Minibinder design against a Roizmanbacteria PIN domain protein

A tyrosine on one of the target's helices is the landmark of this site, with leucines, phenylalanines and a valine nearby, and lysines, amides and an aspartate around them. The target is a PIN domain-containing protein from Candidatus Roizmanbacteria, and the binder is an 80-residue helical miniprotein. All structures and effects here are computed, so each verdict comes from a prediction and none from an assay.

Target sequence: MKSYFIDTNYFLRLLLKDEERQFNEVYLTFQQAVNQEIKIFTSTIVFFEIYWVLSSFYKKDKLKIIEYLKKILKMDFLEIENRFILRETINIFEKHNLDLEDCFNISYANNLNADKFSTFDKKINSLLSNI

Starting binder: MREQVEEGISAIEESLRRMREAGNPAEAKADPGRQAASYYQLFSVIFDEEELSEILEEIERILAEAGPEVLRLFRRFLAQ

Predicted structure:
């Protein structure tokens, strides 16, 4: 079975439906993956870029972007690098006023059994002291 | 966007047809319940809540007619 990498713009066309021809091409690719004709996969970097572009360029609010990212994480026909850590990342991000990257690093460090999260960030130190 | 739903429904129905033609669900090698769940996941990023609710009802109706086991598998995959 052939394997295709999905970049940030592919996801954006699907989520925003802002360009009909490219949306149809992306939908066909995802449909082929649902039908098990191809495998599709993406990276942790693409996941972060989706948030950044939706926030910075398209001015979507945090809750709307979290909704989109949760739906992407539910797609069982899509392979996502670090899916479990990213799910935890979204949960932390939803509950706390931290950058998405900080939430990922906290989840990543925890899943690798770090004895200490070394940082000068007072928000992160405050959060971790309440454990 | 109704065209995408019709194509997805047709794919699910074809998978169900192949399952029935195999005569033994274990031999069909098709997984209509998982495929339907994957289509629903894809539709969830495309359609609003009202449209998605209608799509869910249609999918469940089709799967229920095929058998309770297929519907149960669909619901299990959605709950993950």
């Amino acid at each position: 079975m052939k394997s295709y990498f999905i970049d940030t713009n592919y996801f954006l066309r699907l989520l925003l439906k802002d360009e009909e021809r490219q949306f149809n091409e992306v939908y066909l690719t995802f449909q082929q993956a649902v039908n098990q004709e191809i495998k599709i996969f993406t990276s942790t970097i693409v996941f972060f870029e989706i948030y950044w572009v939706l926030s910075s360029f398209y001015k979507k609010d945090k809750l709307k972007i979290i909704e989109y990212l949760k739906k992407i994480l539910k797609m069982d026909f899509l392979e996502i690098e670090n899916r479990f850590i990213l799910r935890e990342t979204i949960n932390i991000f939803e509950k706390h006023n931290l950058d998405l990257e900080d939430c990922f690093n906290i989840s990543y460090a925890n899943n690798l059994n770090a004895d200490k999260f070394s940082t000068f960030d007072k928000k992160i130190n405050s959060l971790l002291s309440n454990i | 966007m109704r065209e995408q739903v019709e194509e997805g429904i047709s794919a699910i129905e074809e998978s169900l047809r192949r399952m029935r033609e195999a005569g033994n669900p274990a031999e069909a090698k098709a997984d209509p319940g998982r495929q339907a769940a994957s289509y629903y996941q894809l539709f969830s990023v495309i359609f609003d809540e009202e449209e998605l609710s209608e799509i869910l009802e249609e999918i469940e109706r089709i799967l229920a007619e095929a058998g309770p086991e297929v519907l149960r598998l669909f619901r299990r995959f959605l709950a993950q």

The binder initially meets the target mainly through helix 2, with Q4 of helix 1 lying against that tyrosine, target Y27. Mutations are always in the binder, and each step is compared with the parent sequence, the best design up to that point.

Step 1. N24D puts a negative charge on a binder loop residue that has no lasting contact with the target. Predicted affinity is essentially unchanged, and the parent sequence stays. The aspartate also stays clear of the target, which probably explains the indifference.

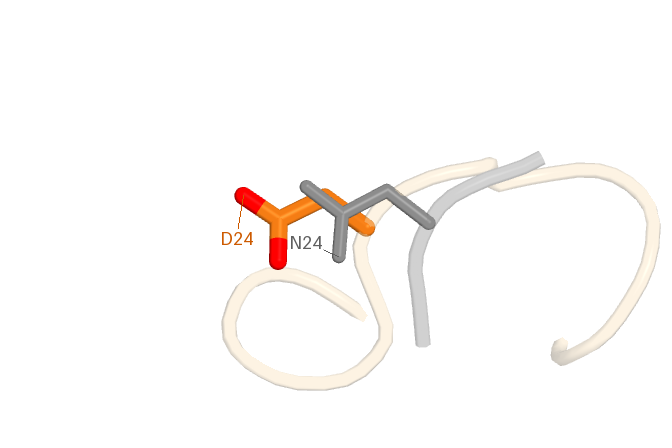
Binder mutation N24D, with the old side chain gray and the new one orange; target residues, blue in these close-ups, are too distant to be drawn. Here and below, any dashes link polar atoms that lie close in one sampled model; only those that persist from model to model count as bonds in the text.

Step 2. M1I, R34Y, Q35S and Q41F come together. Binder M1 rests against target K17 and F23, R34 forms a salt bridge with target D76, and Q35 hydrogen-bonds to target N35. Q41 lies along target K74 and M75 and hydrogen-bonds to the backbone of K74 and D76. The result is a large predicted loss. I1 and S35 only graze the target, while Y34 and F41 keep contact without the salt bridge or hydrogen bonds. Binder L42 also leaves target L14. Losing the polar anchors around D76 is a plausible cause, though no mutation is isolated.

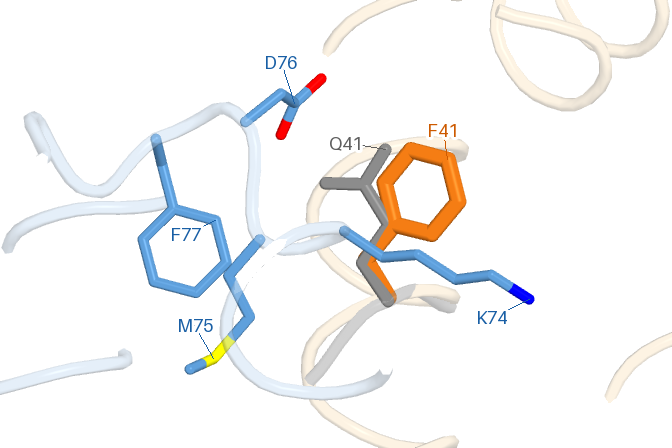
Q41F beside target K74, M75, D76 and F77.

Step 3. S44A removes a hydroxyl from helix 2, at a residue whose backbone hydrogen-bonds to target K71. Predicted affinity holds level, and the mutation is not kept. Alanine makes the same backbone bond, so the hydroxyl appears dispensable, although binder L42 loses contact with target L14.

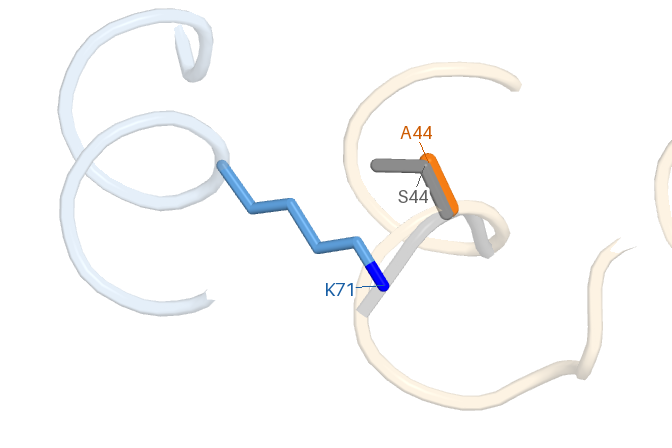
S44A beside target K71.

Step 4. Q35E, S38M, L42E and V45T all alter helix 2. Binder Q35 and S38 hydrogen-bond to target N35 and D76, respectively, and S38 also touches V34. Binder L42 sits among target L14, Y27, F30 and F77, and V45 among L14, L15, K71 and M75. Predicted affinity falls steeply. The variant cannot be placed on the target reliably, so its contacts are unknown. A carboxylate and a hydroxyl in largely hydrophobic surroundings would be costly to strip of water, which may explain the loss.

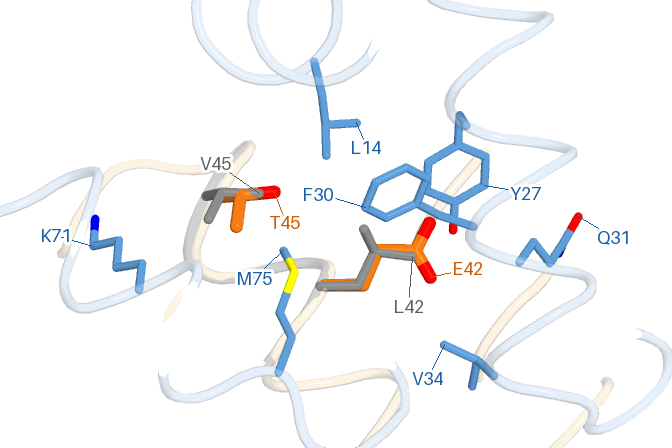
L42E and V45T, laid onto the earlier design's pose, with target L14, Y27, F30, K71 and M75.

Step 5. Y39K replaces a helix 2 tyrosine that covers target Q31, V34 and N35 and hydrogen-bonds to N35. The variant is predicted to bind much more weakly. Lysine retains only the V34 contact, and binder L42 now touches V34 too. A flexible, charged chain apparently cannot stand in for a broad ring with a polar tip.

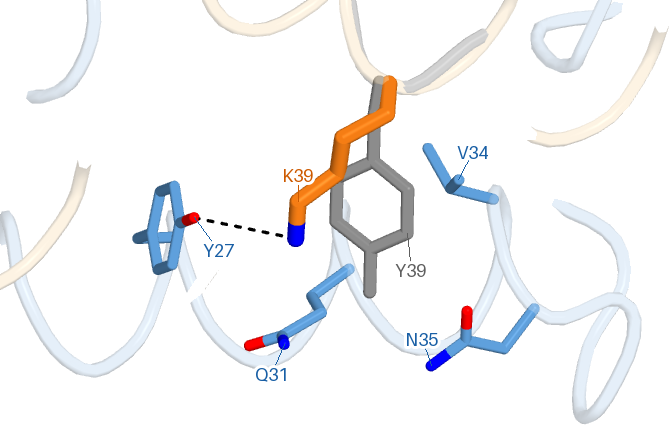
Y39K with target Y27, Q31, V34 and N35.

Step 6. I46Q changes a helix 2 residue that nestles against target L14, F23 and Y27 and bonds to K17 through its own backbone. This gives a predicted loss. Glutamine keeps the backbone bond and lies against K17, F23 and Y27, but misses L14. The likely cost is an amide taking the place of hydrocarbon on a greasy patch.

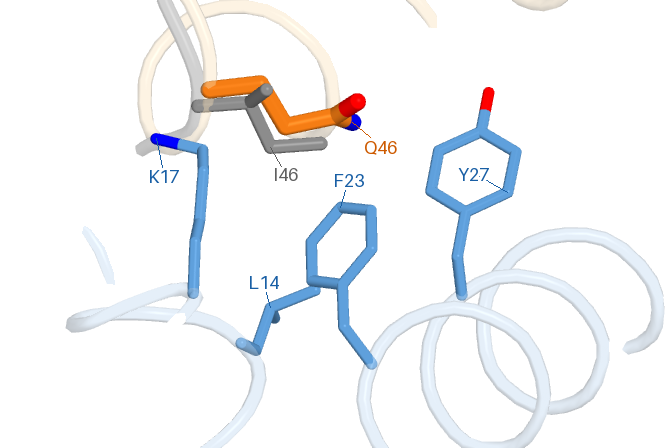
I46Q with target L14, K17, F23 and Y27.

Step 7. S44T adds a methyl branch to the serine whose backbone bonds to target K71. There is no appreciable change in predicted affinity, and serine stays. The bond persists, as it does with alanine, suggesting that the main chain does the work here.

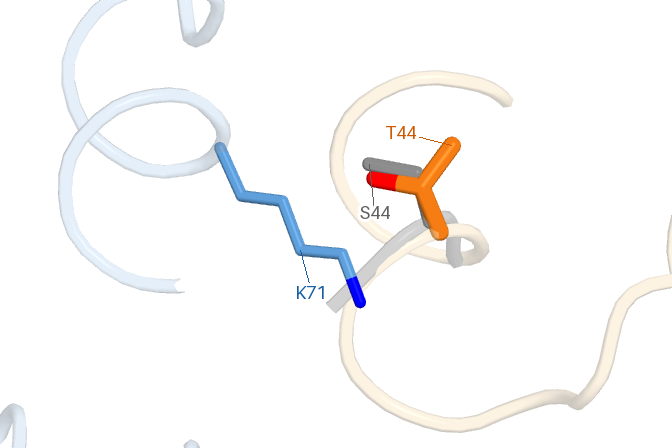
S44T next to target K71.

Step 8. L42A shortens the leucine that reaches target L14, Y27, F30 and F77. Predicted affinity is lower. Alanine touches only F77, and a new contact between binder F43 and target Y27 does not make up the difference. The small side chain probably leaves a hydrophobic hollow underfilled.

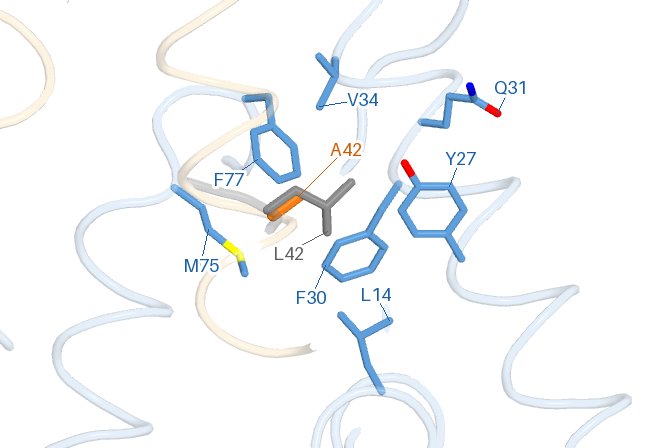
L42A among target L14, Y27, F30, V34 and F77.

Step 9. Q35L exchanges the helix 2 glutamine that hydrogen-bonds to target N35 for a nonpolar residue of similar size. Predicted affinity rises, and this variant becomes the parent sequence. The leucine gives up the bond and settles against target V34, which binder L42 now reaches as well. Covering the valine seems to be worth more than a hydrogen bond that water could readily replace.

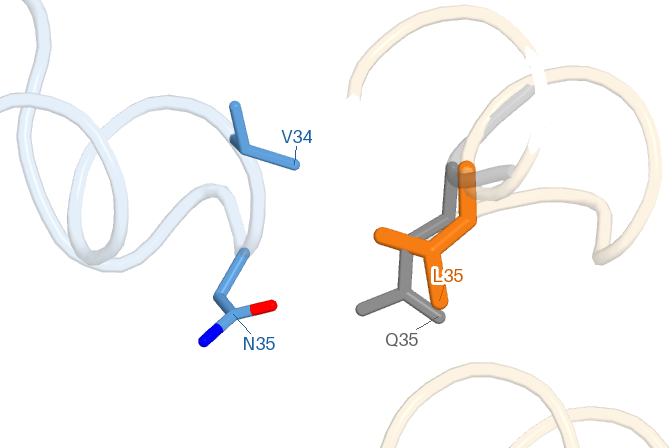
Q35L beside target V34 and N35.

Step 10. E7N, R34K, S44Y and I46Q are combined. Binder E7, on helix 1, brushes target Q31; R34 pairs with target D76; the S44 backbone bonds to K71; and I46 contacts L14, K17, F23 and Y27. The combination is predicted to bind more weakly. N7 still only brushes Q31, K34 loses the salt bridge, and Y44 leans on target K71 and K74 without the backbone bond. Both Q46 and binder L42 are off target L14. Since I46Q alone brings a predicted loss in step 6, it may account for much of this one.

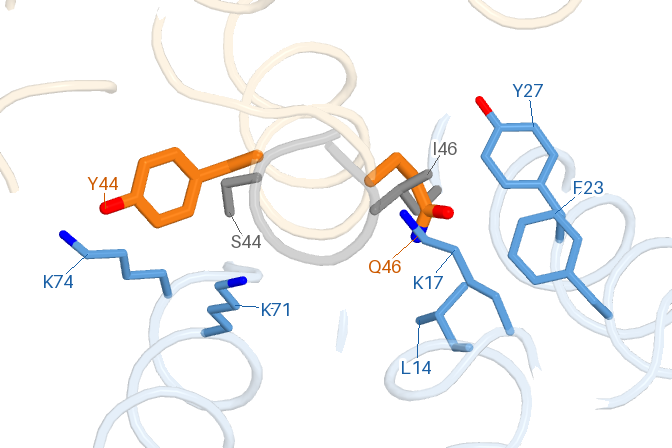
I46Q and S44Y with target L14, K17, F23, Y27, K71 and K74.

Step 11. Q80N shortens the binder's C-terminal residue, which skims target K74 and D76. Predicted affinity hardly moves, so the parent sequence stands. The asparagine skims target R87 instead, and binder S38 gains contact with target F77. Such a loosely engaged tail probably contributes little.

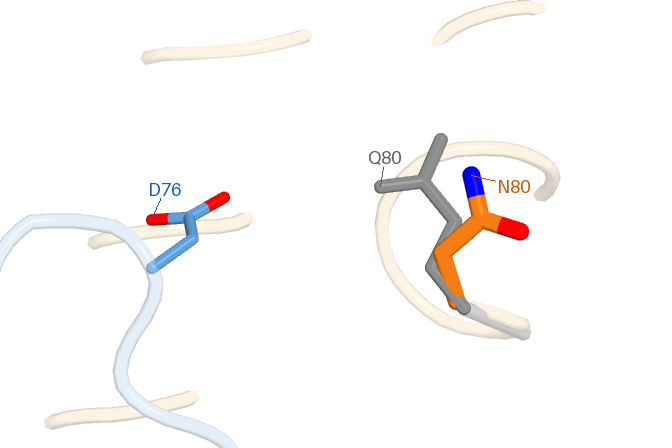
Q80N near target D76.

Step 12. R2K, E7N, F43Q and F77P alter binder residues with little direct contact. R2, E7 and F43 lightly touch target K17, Q31 and Y27, respectively, while the binder's F77, in helix 4, has no stable partner on the target. A large predicted loss follows. K2, N7 and P77 are clear of the target, Q43 hydrogen-bonds to Y27, binder L42 reaches Q31, and the V45 backbone bonds to K17. These contacts do not explain the drop. Proline in a helix and the removal of two aromatic side chains may instead disturb the binder's fold.

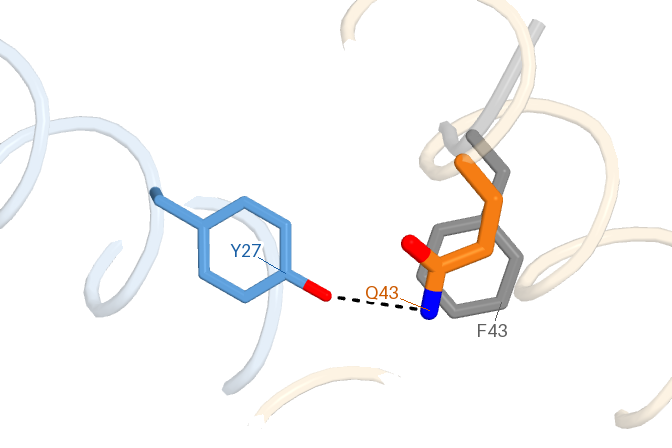
F43Q beside target Y27.

Step 13. Y39N, L42V, V45F and L78R are applied together. Binder Y39 spans target Q31, V34 and N35; L42 fills the hollow between L14, Y27, F30, V34 and F77; and V45 meets L14, L15, K71 and M75. Binder L78, in helix 4, is outside the interface. Predicted affinity is far lower. N39 keeps only a hydrogen bond to Q31, V42 touches just Y27 and F77, and R78 stays away. F45 extends to target Y68 and I72, and binder Q4 gains hydrogen bonds to target N24 and Y27. Shrinking positions 39 and 42 probably outweighs these additions, though the phenylalanine's own effect is unknown.

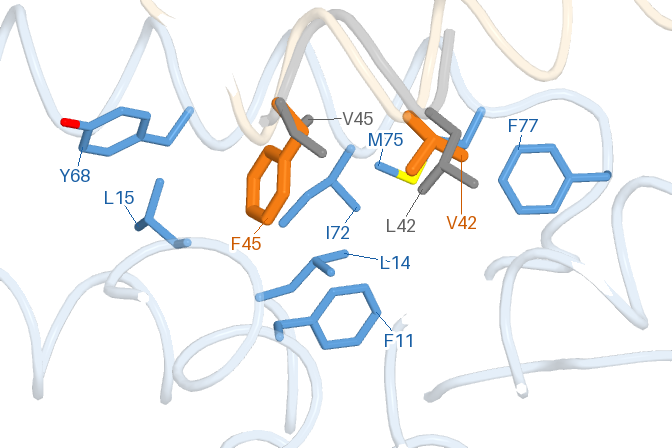
V45F and L42V with target L14, L15, Y68, I72, M75 and F77.

Step 14. K29S, P32T and S44A in helix 2 accompany L78K in helix 4. Of the old residues, only S44 steadily engages the target, through its backbone bond to K71. The outcome is a predicted gain, and all four mutations enter the parent sequence. A44 keeps that bond, and the other three remain outside the interface. Binder S38 now contacts target F77, and Q41 gains a further hydrogen bond to target D76. S44A alone is neutral in step 3, so the benefit may be indirect, perhaps from helix 2 settling differently without its proline, but no single mutation can be credited.

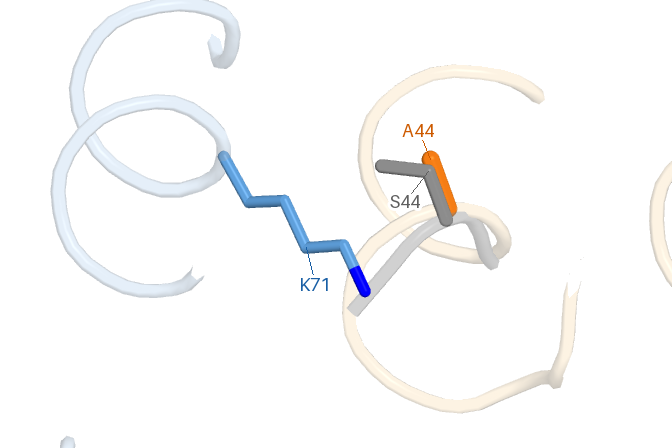
S44A with target K71.

Step 15. Y39H puts a smaller aromatic ring in place of the tyrosine covering target Q31, V34 and N35. Predicted affinity falls. Histidine preserves the V34 contact and the hydrogen bond to N35 but no longer reaches Q31, while binder M1 picks up target F23. Together with the larger predicted loss for lysine, this suggests that the breadth of the ring matters as well as the bond.

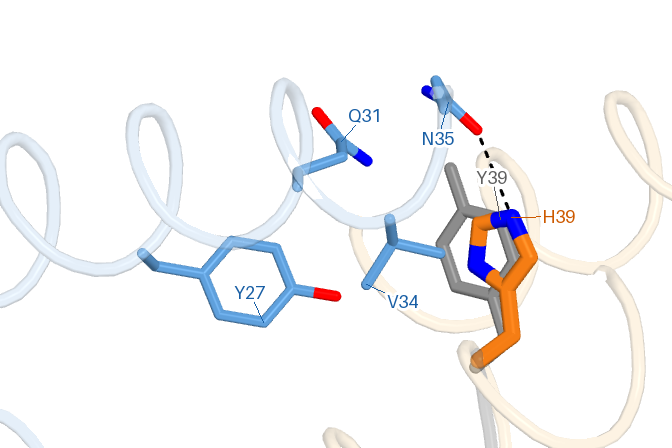
Y39H with target Y27, Q31, V34 and N35.

Step 16. E7L, S38V, Y39Q and L42V come as a set. In the parent sequence, E7 hydrogen-bonds to target Q31, S38 touches V34 and F77, Y39 covers Q31, V34 and N35, and L42 occupies the hydrophobic hollow. The set is predicted to bind far more weakly. L7 moves to target Y27, and V38 keeps the serine's contacts. Q39 bonds to Y27 and Q31 but leaves N35, V42 loses L14, F30 and V34, and binder Q41 lies less closely against K74 and D76. Judging by the single mutations, positions 39 and 42 are the likeliest causes.

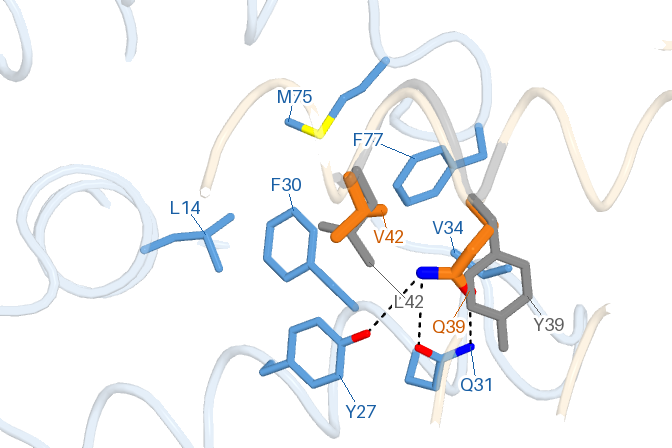
L42V and Y39Q with target L14, Y27, F30, Q31, V34 and F77.

Step 17. Q4I, Q41L, L42V and I46Q replace binder Q4, which lies against target Y27; Q41, which bonds to K74 and D76; and L42 and I46, which share L14 and Y27. Predicted affinity falls sharply. I4 keeps Y27, and L41 touches K74 and M75 but cannot make the glutamine's hydrogen bonds. V42 again reaches only Y27 and F77. Q46 bonds to the L14 backbone and keeps K17 and F23, but loses Y27. Polar anchoring and hydrophobic contact are both reduced, and either could contribute.

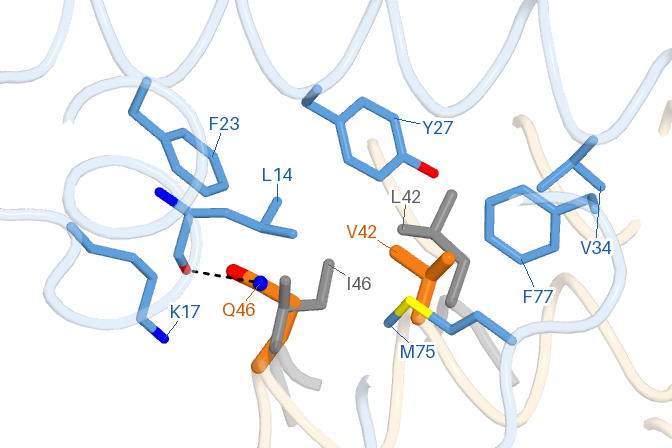
L42V and I46Q with target L14, K17, F23, Y27, V34 and F77.

Step 18. I46V trims one carbon from the isoleucine resting against target L14, F23 and Y27. Predicted affinity is about the same, and isoleucine is retained. Valine reproduces those contacts and the backbone bond to K17. Set beside glutamine, it suggests that nonpolar character matters more here than exact length.

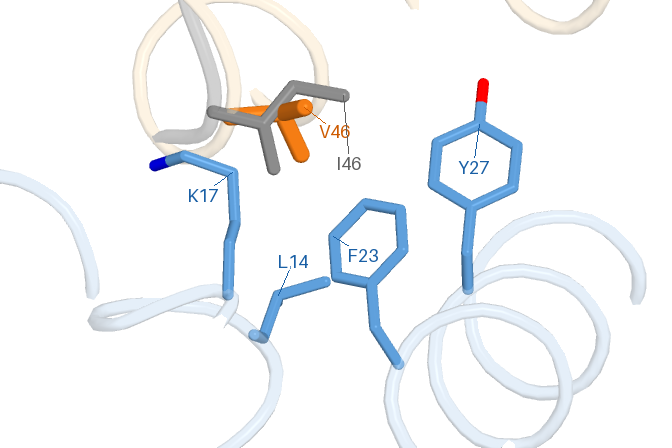
I46V with target L14, K17, F23 and Y27.

Step 19. Q4K, I9L, S38R and L56A are made together. Binder Q4 touches target Y27, and S38 touches V34 and F77, while I9 in helix 1 and L56 in helix 3 lie outside the interface. The net predicted effect is neutral, and none is carried forward. K4 adds target F23 and a hydrogen bond to target N24, R38 adds a salt bridge with D76, and L9 and A56 stay clear. However, binder Q41 eases away from D76 and L42 loses target F77, so gains and losses may cancel.

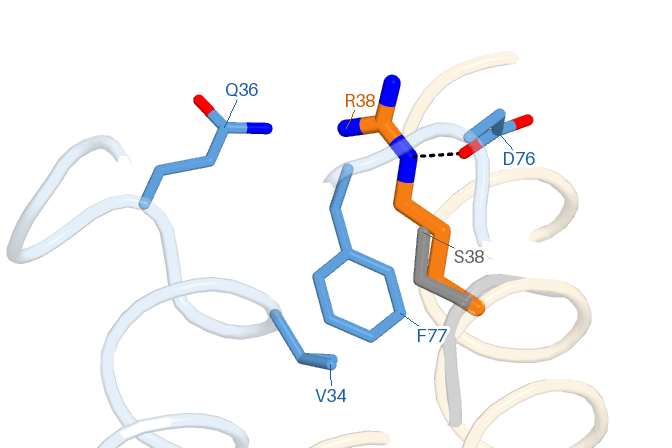
S38R with target V34, Q36, D76 and F77.

The best design overall is the one from step 14, which carries K29S, P32T, Q35L, S44A and L78K. It is predicted to bind more tightly than the starting binder, and its interface is modelled with confidence.

Final binder: MREQVEEGISAIEESLRRMREAGNPAEASADTGRLAASYYQLFAVIFDEEELSEILEEIERILAEAGPEVLRLFRRFKAQ

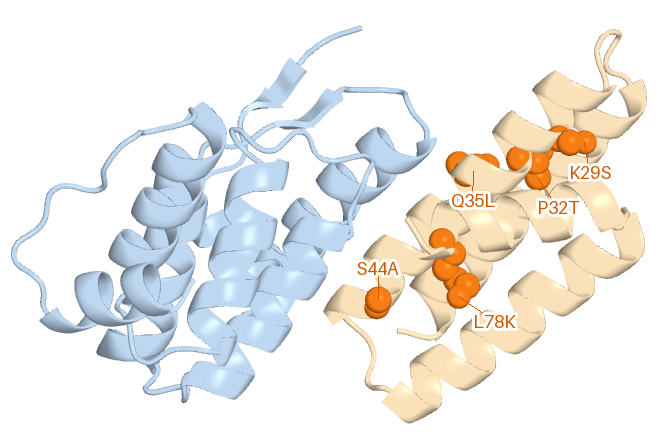
The final complex, with the target pale blue, the binder pale orange and the side chains that differ from the start as orange spheres.

For this target, the predictions favor a helix that lays hydrophobic side chains across L14, L15, F23, Y27, F30, V34, M75 and F77, with hydrogen bonds at the edges. On the binder, they favor leucine at 42, isoleucine or valine at 46, tyrosine at 39 to span target Q31, V34 and N35, and leucine at 35 to cover V34. Valine at 45 and glutamine at 41, which bonds to target K74 and D76, are worth keeping, although both are changed only alongside other mutations. Position 44 works through its backbone and accepts serine, alanine or threonine. The predictions argue against shrinking L42, replacing Y39 with lysine or histidine, and putting a polar amide at 46. More tentatively, they also disfavor charge in the hydrophobic hollow, nonpolar replacements for Q41, and proline in helix 4.